Side-chain swaps in a minibinder against a phosphotransferase

The target is a phosphotransferase from Actinomycetes.

Target sequence: MSGAVFLVTGASAAGKSTVGRLLAERFPLSAFVEGDVMWKMVVNGREDVTPDPTAEAVRQLHLRYRHGAMVADSYAAAGFVAVHTDVVLEDDLAGYPARIEMRPLYVVVLRPAAAAIAARERGRGTSAYRDFGSVTDGVAAFDAALERSPRIGLWVDSSDHAPADTVDHILAHLPDALISD

Starting binder: MDREVGRALYFFLKYLALEAKERLKKAGASDEEIREYFREQIKKAFPKSKVDIDELVENAFKIYKSL

A model of the two together, with the target as the first chain:
């Protein structure tokens, strides 16, 4: 496979970076394009979204989506398999594949089971959910958010699998990940 | 607040706000009915948590009004 884009998204605790890098390693010419890398290019005035975001934080979130899509397209046009990771769940998930122009485009949504996230949180420092007051509460919030997302692409329950097994599953189900325009 | 947690909460609240705009407002729900919807959903997501539910309801409402 050459000249393709994978968008690997999902909750922050879903192992997107690990799965994304391992997926890219399965191709002889590939690039790993992380949304956080794009955002960290901002040297001064860098802002992240919070429950009460500033307008600038929202603007920078959309800039990193745009930059990630542009870089992924550039690598795919050059014959690479570009594996792009970011947190893109809402109306942005429905619109984000449209920002990526190159085809074929595969979309993968990683969705850990609530029980597996809770087990990782008890081990401390393994999930973004630990500051919610309980691991179960944090997992419930993410599960609720994911259930409201459009069902676009391949949705993978990664909780019972090693990251390499998740990659094998993605490659075995490419038709389900393929975006039809 | 951990940055990853804050980011996750933002997306959760945005989903509630979008649903309120696309369904509840179109069905004629008042601003107070929309706040009660947010409260119900946030309580359901955080049944035993120390999070400030009133603060999250108002954050969701601010996002809803900005859409």
């Amino acid at each position: 496979m050459s000249g393709a884009v994978f968008l690997v998204t999902g909750a922050s605790a879903a192992g997107k970076s690990t799965v994304g890098r391992l997926l890219a390693e399965r191709f002889p010419l590939s690039a790993f394009v992380e949304g956080d890398v794009m955002w960290k290019m901002v040297v001064n005035g860098r802002e992240d979204v919070t429950p009460d975001p500033t307008a600038e934080a929202v603007r920078q979130l959309h800039l990193r989506y745009r930059h990630g899509a542009m870089v992924a397209d550039s690598y795919a046009a050059a014959g690479f398999v570009a594996v792009h990771t970011d947190v893109v769940l809402e109306d942005d998930l429905a619109g984000y594949p449209a920002r990526i122009e190159m085809r074929p485009l595969y979309v993968v949504v990683l969705r850990p089971a609530a029980a597996a996230i809770a087990a990782r949180e008890r081990g401390r420092g393994t999930s973004a959910y630990r500051d919610f007051g309980s691991v179960t509460d944090g997992v419930a919030a993410f599960d609720a958010a994911l259930e409201r997302s459009p069902r676009i692409g391949l949705w993978v329950d990664s909780s019972d699998h090693a990251p390499a097994d998740t990659v094998d599953h993605i490659l075995a189900h490419l038709p389900d990940a393929l975006i039809s325009d | 607040m951990d940055r990853e947690v804050g980011r996750a909460l933002y997306f959760f609240l945005k989903y509630l706000a979008l649903e309120a705009k696309e369904r509840l407002k179109k069905a004629g729900a008042s601003d107070e009915e929309i706040r009660e919807y947010f409260r119900e959903q946030i309580k359901k997501a955080f049944p035993k948590s120390k999070v400030d539910i009133d603060e999250l309801v108002e954050n969701a409402f601010k996002i809803y009004k900005s859409l």

Every structure and every change in binding described here is a computed prediction rather than a measurement.

Were the binder to take on Y10K+P47A+K50Y+N59L, the predicted result would be a large loss of binding, with no reliable pose. In the starting design, Tyr10 of the binder's first helix rests on target Val49, Thr50 and Pro53, and Asn59 on target Pro51 and Asp52. Loop positions 47 and 50 hardly reach the target. Replacing a ring with a charge on a mostly nonpolar surface is a plausible cause, though no swap is isolated.

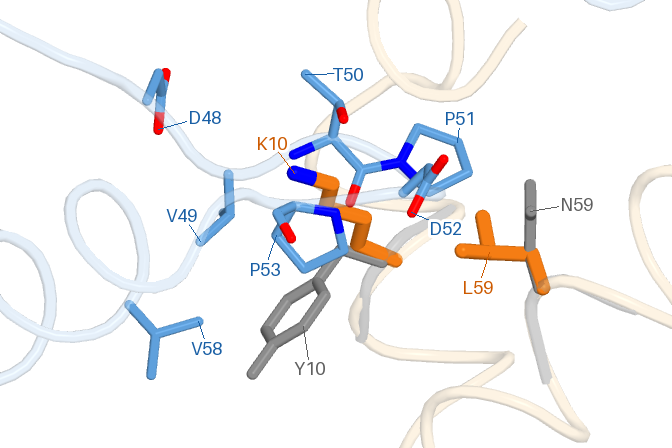
Y10K and N59L overlaid on the earlier pose near target Val49, Pro51 and Pro53, with old side chains gray, new ones orange and target residues blue. Dashes in these pictures mark polar contacts in a single prediction; only those that persist from model to model count as bonds in the text.

The predicted effect of E4Y+R7H+F12I+F46D is a sharp drop in target engagement, again without a dependable pose. Removing binder Glu4 might relieve repulsion from target Asp36. However, the mutant also gives up Arg7, which pairs with target Asp36 and Asp48, and both phenylalanines covering target Ala141. It also puts an acid beside target Asp137.

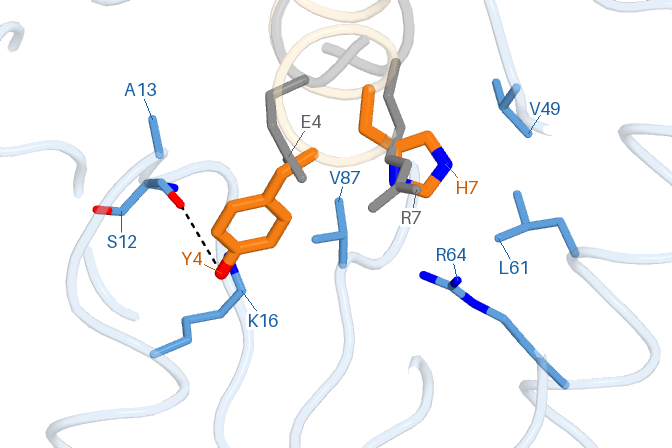
R7H and E4Y among target Ser12, Lys16, Arg64 and Val87.

For predicted binding, Y15A+K62H is beneficial, and this mutant becomes the incumbent, the design to beat. Binder Tyr15 lies against target Ala145 and Arg148, whereas alanine meets Glu90 and Arg148. On the third helix, His62 replaces a salt bridge to target Asp52 with a hydrogen bond. Some packing on target Phe132 is lost, but the smaller residue at 15 may let the first helix settle more comfortably.

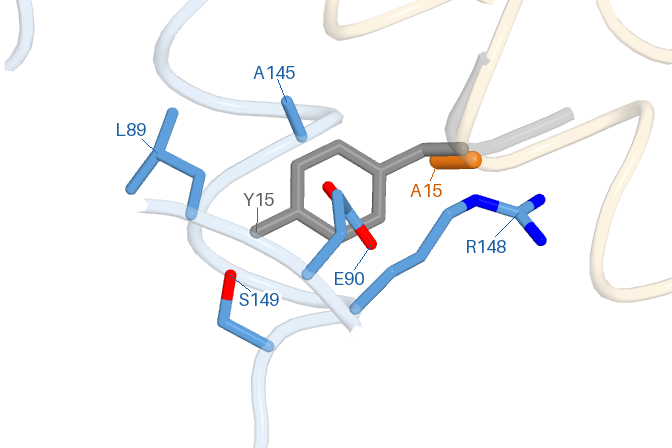
Y15A beside target Glu90, Ala145 and Arg148.

The K14R+L18K mutant shows improved binding in the model and takes over as incumbent. Both positions face the target's acidic run of Glu90, Asp91 and Asp92. Binder Lys14 pairs with the two aspartates, while arginine spans Glu90 and Asp92. Lys18 adds salt bridges to Glu90 and Asp91 where leucine offers only packing. Closer charge matching probably explains the gain. Elsewhere, binder Arg7 loses its bridges to target Asp36 and Asp48, as Arg3 picks up Asp36.

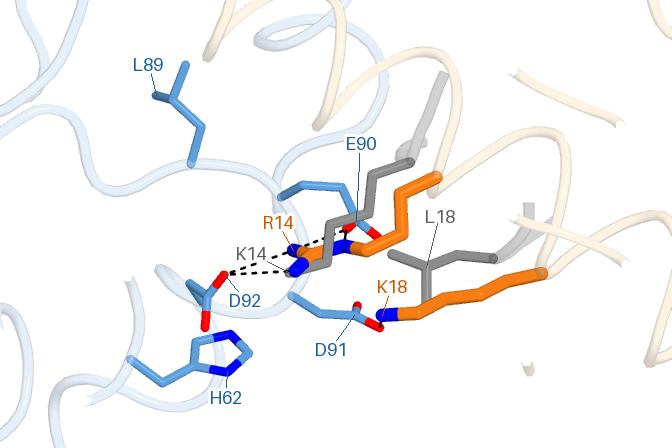
K14R and L18K facing target Glu90, Asp91 and Asp92.

Were the incumbent to acquire G6N+F11A+P47A+K48E, the expected result would be stronger binding, so all four swaps are carried forward. Asn6 packs against target Thr50 and Pro51, which glycine only grazes. Binder Phe11 touches target Leu61, Tyr65, Leu89, Glu90 and Asp92, yet alanine keeps only Leu89. Loop positions 47 and 48 make little contact. Shedding the ring may let the helix reseat, since binder Glu4 gains a hydrogen bond to the backbone of target Ser12, and Tyr10 reaches target Pro51.

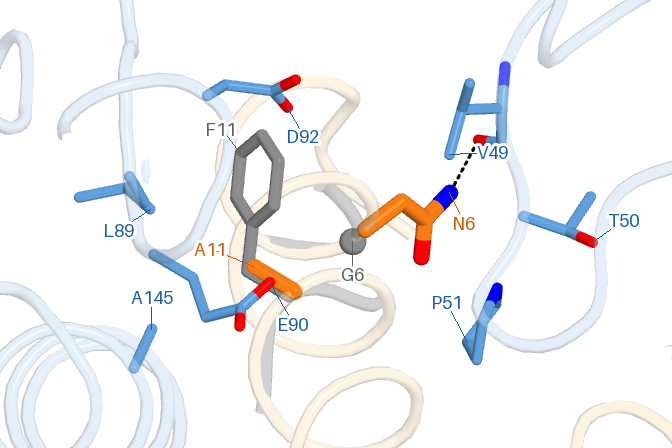
F11A and G6N with target Thr50, Pro51 and Leu89.

With L13V+F46Y, predicted engagement falls below the incumbent's. The shorter valine nearly loses the contact that Leu13 makes with target Pro51. On the binder's second helix, Tyr46 keeps the phenylalanine's contacts with target Ala140 and Ala141 and adds Ala144. Either thinner packing on the proline or a hydroxyl among methyl groups could be responsible.

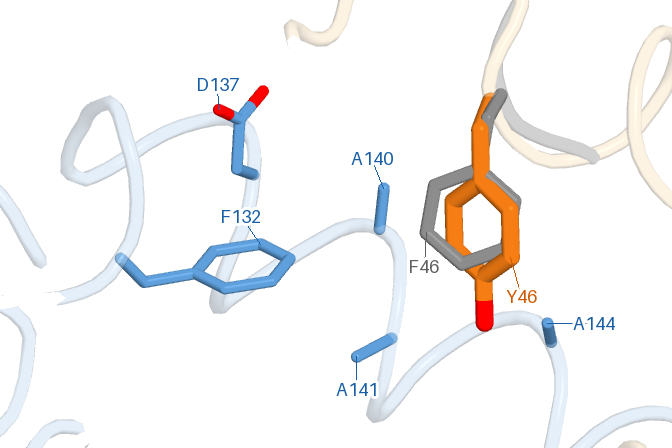
F46Y against target Ala140, Ala141 and Ala144.

For modelled binding, Y10L+L13S+F46I+S49D is severely detrimental, and no credible pose emerges. Binder Tyr10 now covers target Val49, Pro51, Pro53, Val58 and Leu61, with Leu13 also on Pro51. Both shrink, and the ring at 46 goes too. Aspartate at 49 would probably repel target Asp137, to which the serine hydrogen bonds.

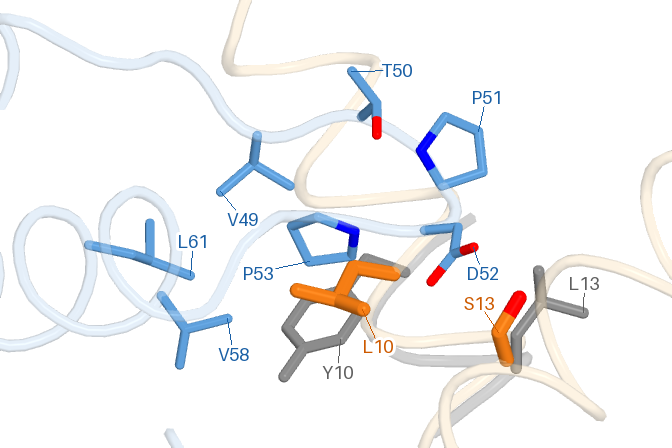
Y10L and L13S overlaid on the earlier pose near target Val49, Pro51 and Pro53.

The R3Y+A15R mutant shows reduced binding in the prediction. Tyr3 packs on target Val49, Arg64 and Val87 but forfeits the arginine's salt bridges to Asp36 and Asp48, while binder Arg7 trades target Asp86 for Asp92. Arg15 touches the same residues as alanine, bringing bulk and a like charge to target Arg148. Either swap could carry the cost.

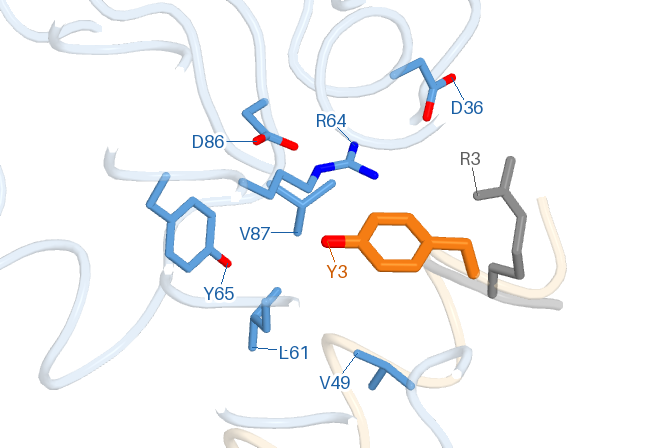
R3Y among target Asp36, Val49, Arg64 and Val87.

Were the binder to adopt R7E+A11T+A15F+I63M, predicted binding would weaken. Glu7 pairs with target Arg64, but sits near Asp86, the arginine's former partner, and loses packing on Val49 and Val87. Thr11 adds contact with target Glu90 and Ala145, Phe15 finds no new partner, and Met63 reaches target Pro53. Binder Asn6 and Tyr10 both leave target Pro51, which suggests that added bulk displaces the helix.

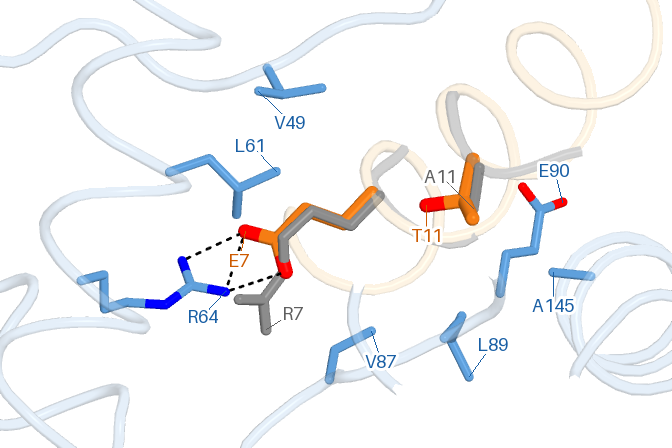
R7E and A11T with target Arg64, Val87 and Leu89.

Under V51N+N59W, computed engagement is comparable to that of the incumbent, which stays. In the binder's loop, Asn51 exchanges valine's packing on target Phe132 and Asp137 for a hydrogen bond to Asp137. Trp59 keeps the contact with target Asp52 and adds Pro51. The swaps may offset each other, or both may matter little.

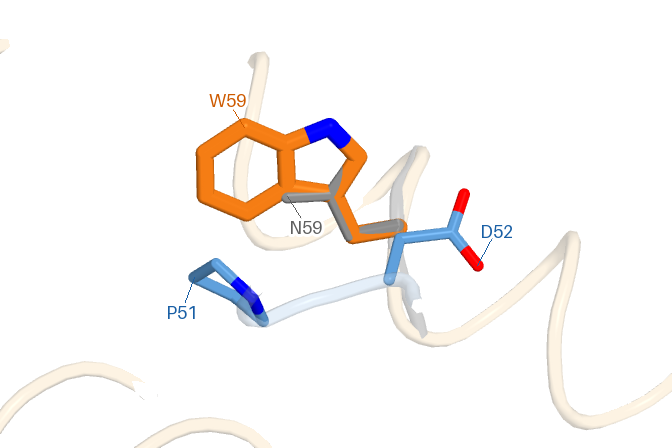
N59W beside target Pro51 and Asp52.

For expected binding, V5W+S49K is detrimental. Binder Val5 nestles against target Tyr129, Phe132 and Gly138, whereas tryptophan keeps Gly138 and trades the two aromatic residues for Phe142. Lys49, despite its complementary charge, makes no lasting contact with target Asp137, so the serine's hydrogen bond is lost. Both sites seem to suit short side chains.

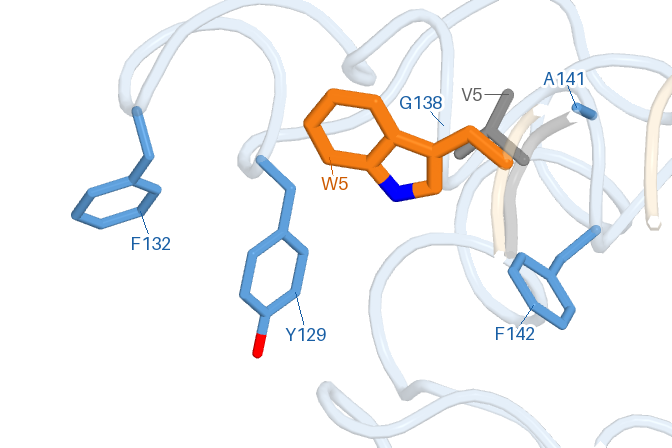
V5W among target Tyr129, Phe132, Gly138 and Phe142.

The M1H+A8R+F46I+I63H mutant shows greatly reduced predicted binding and no trustworthy pose. Binder Met1 and Ile63 only brush the target. Ala8, however, sits against target Ala141 and Phe142, where a long, charged arginine is unlikely to fit. Losing the Phe46 ring may add to the damage.

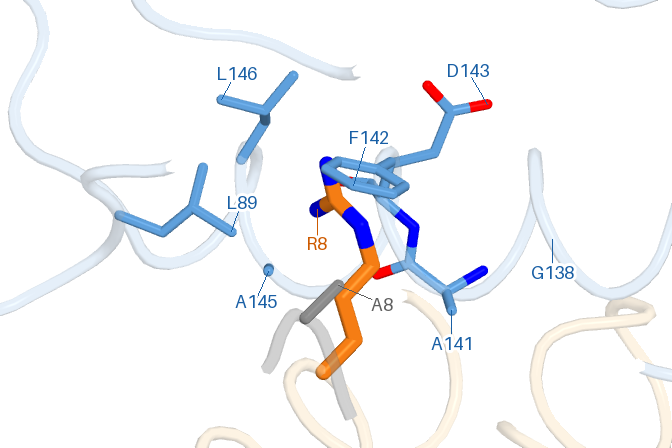
A8R overlaid on the earlier pose near target Ala141 and Phe142.

Were the incumbent to take on K18L+N59Q, the result would be a large predicted loss of binding. Leu18 gives up the salt bridge to target Asp91, and binder Arg14 moves to Asp91 from Asp92. Gln59 packs on target Asp52 just as asparagine does. Poorer coverage of the acidic run is the likelier cause, though the contacts hardly explain so steep a fall.

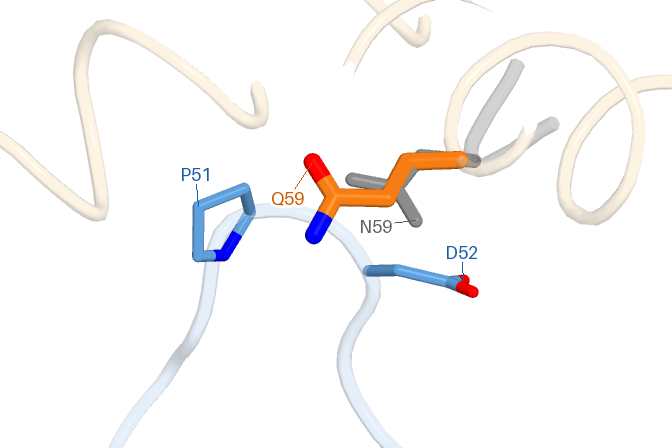
N59Q next to target Pro51 and Asp52.

E48K+I63V leaves modelled engagement about level with the incumbent's, and is not kept. Binder position 48 skims target Thr136 with either charge, the lysine also brushing Glu121 and Ala128. Position 63 remains at the fringe of target Pro51 and Asp52. Such glancing contacts appear to count for little.

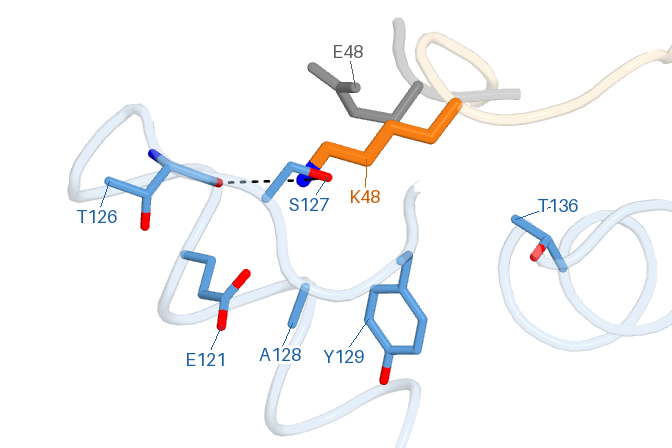
E48K near target Glu121, Ala128 and Thr136.

For predicted binding, L16N+F46M is strongly detrimental. Asn16 gains a hydrogen bond to target Arg148, which leucine scarcely touches, and Met46 still lies on target Ala140 and Ala141. Yet the binder shifts, and its Glu4 loses the hydrogen bond to the backbone of target Ser12. The local contacts do not explain this; Leu16 and Phe46 may help hold the binder's own helices together.

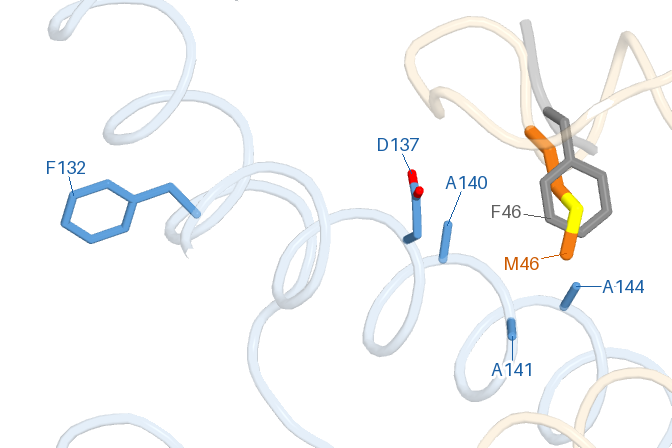
F46M against target Ala140 and Ala141.

The R14H+F46K mutant shows far weaker computed binding, with no dependable pose. Histidine is shorter than arginine and mostly uncharged, so it is unlikely to preserve the bridges to target Glu90 and Asp92. Lys46 brings a charge to the nonpolar patch at target Ala140 and Ala141.

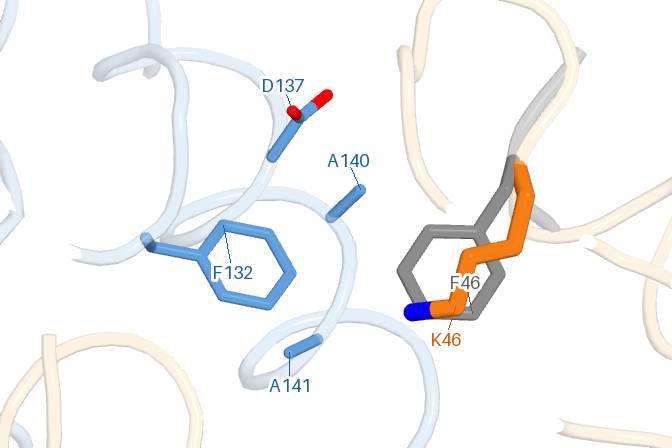
F46K overlaid on the earlier pose near target Ala140 and Ala141.

The best design overall carries G6N+F11A+K14R+Y15A+L18K+P47A+K48E+K62H. It is predicted to bind far better than the starting design, and its interface is modelled with confidence.

Final binder: MDREVNRALYAFLRALAKEAKERLKKAGASDEEIREYFREQIKKAFAESKVDIDELVENAFHIYKSL

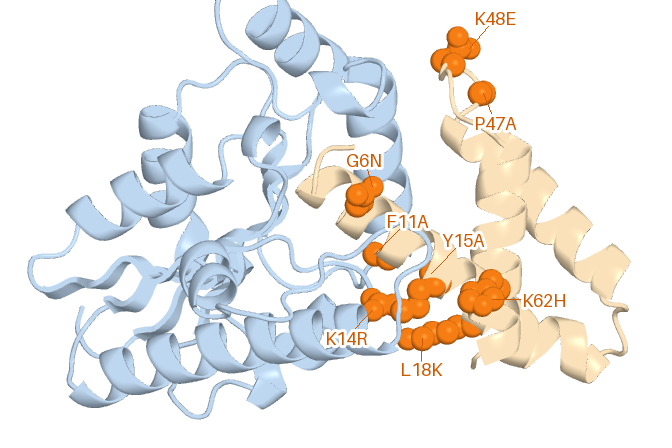
The final complex, with the target pale blue, the binder pale orange and side chains that differ from the start as orange spheres.

Since the swaps always come in groups, what this target wants is inferred from recurring patterns. The predictions favor an interface carried by the binder's first helix, with positive side chains at 14 and 18 facing target Glu90, Asp91 and Asp92, arginine at 3 for target Asp36 and Asp48, and arginine at 7 for target Asp86. They favor small residues at binder positions 5, 8, 11 and 15, while Asn6, Tyr10 and Leu13 cover the target loop around Pro51.

Beyond that helix, the predictions favor binder Ser49 for its hydrogen bond to target Asp137, and Phe46 over target Ala140 and Ala141; every mutant that replaces this phenylalanine fares worse. Binder positions 48 and 63 appear tolerant. The changes to avoid are bulk where the first helix lies close to the target, charges on its nonpolar patches, and the loss of positive charge opposite its acids.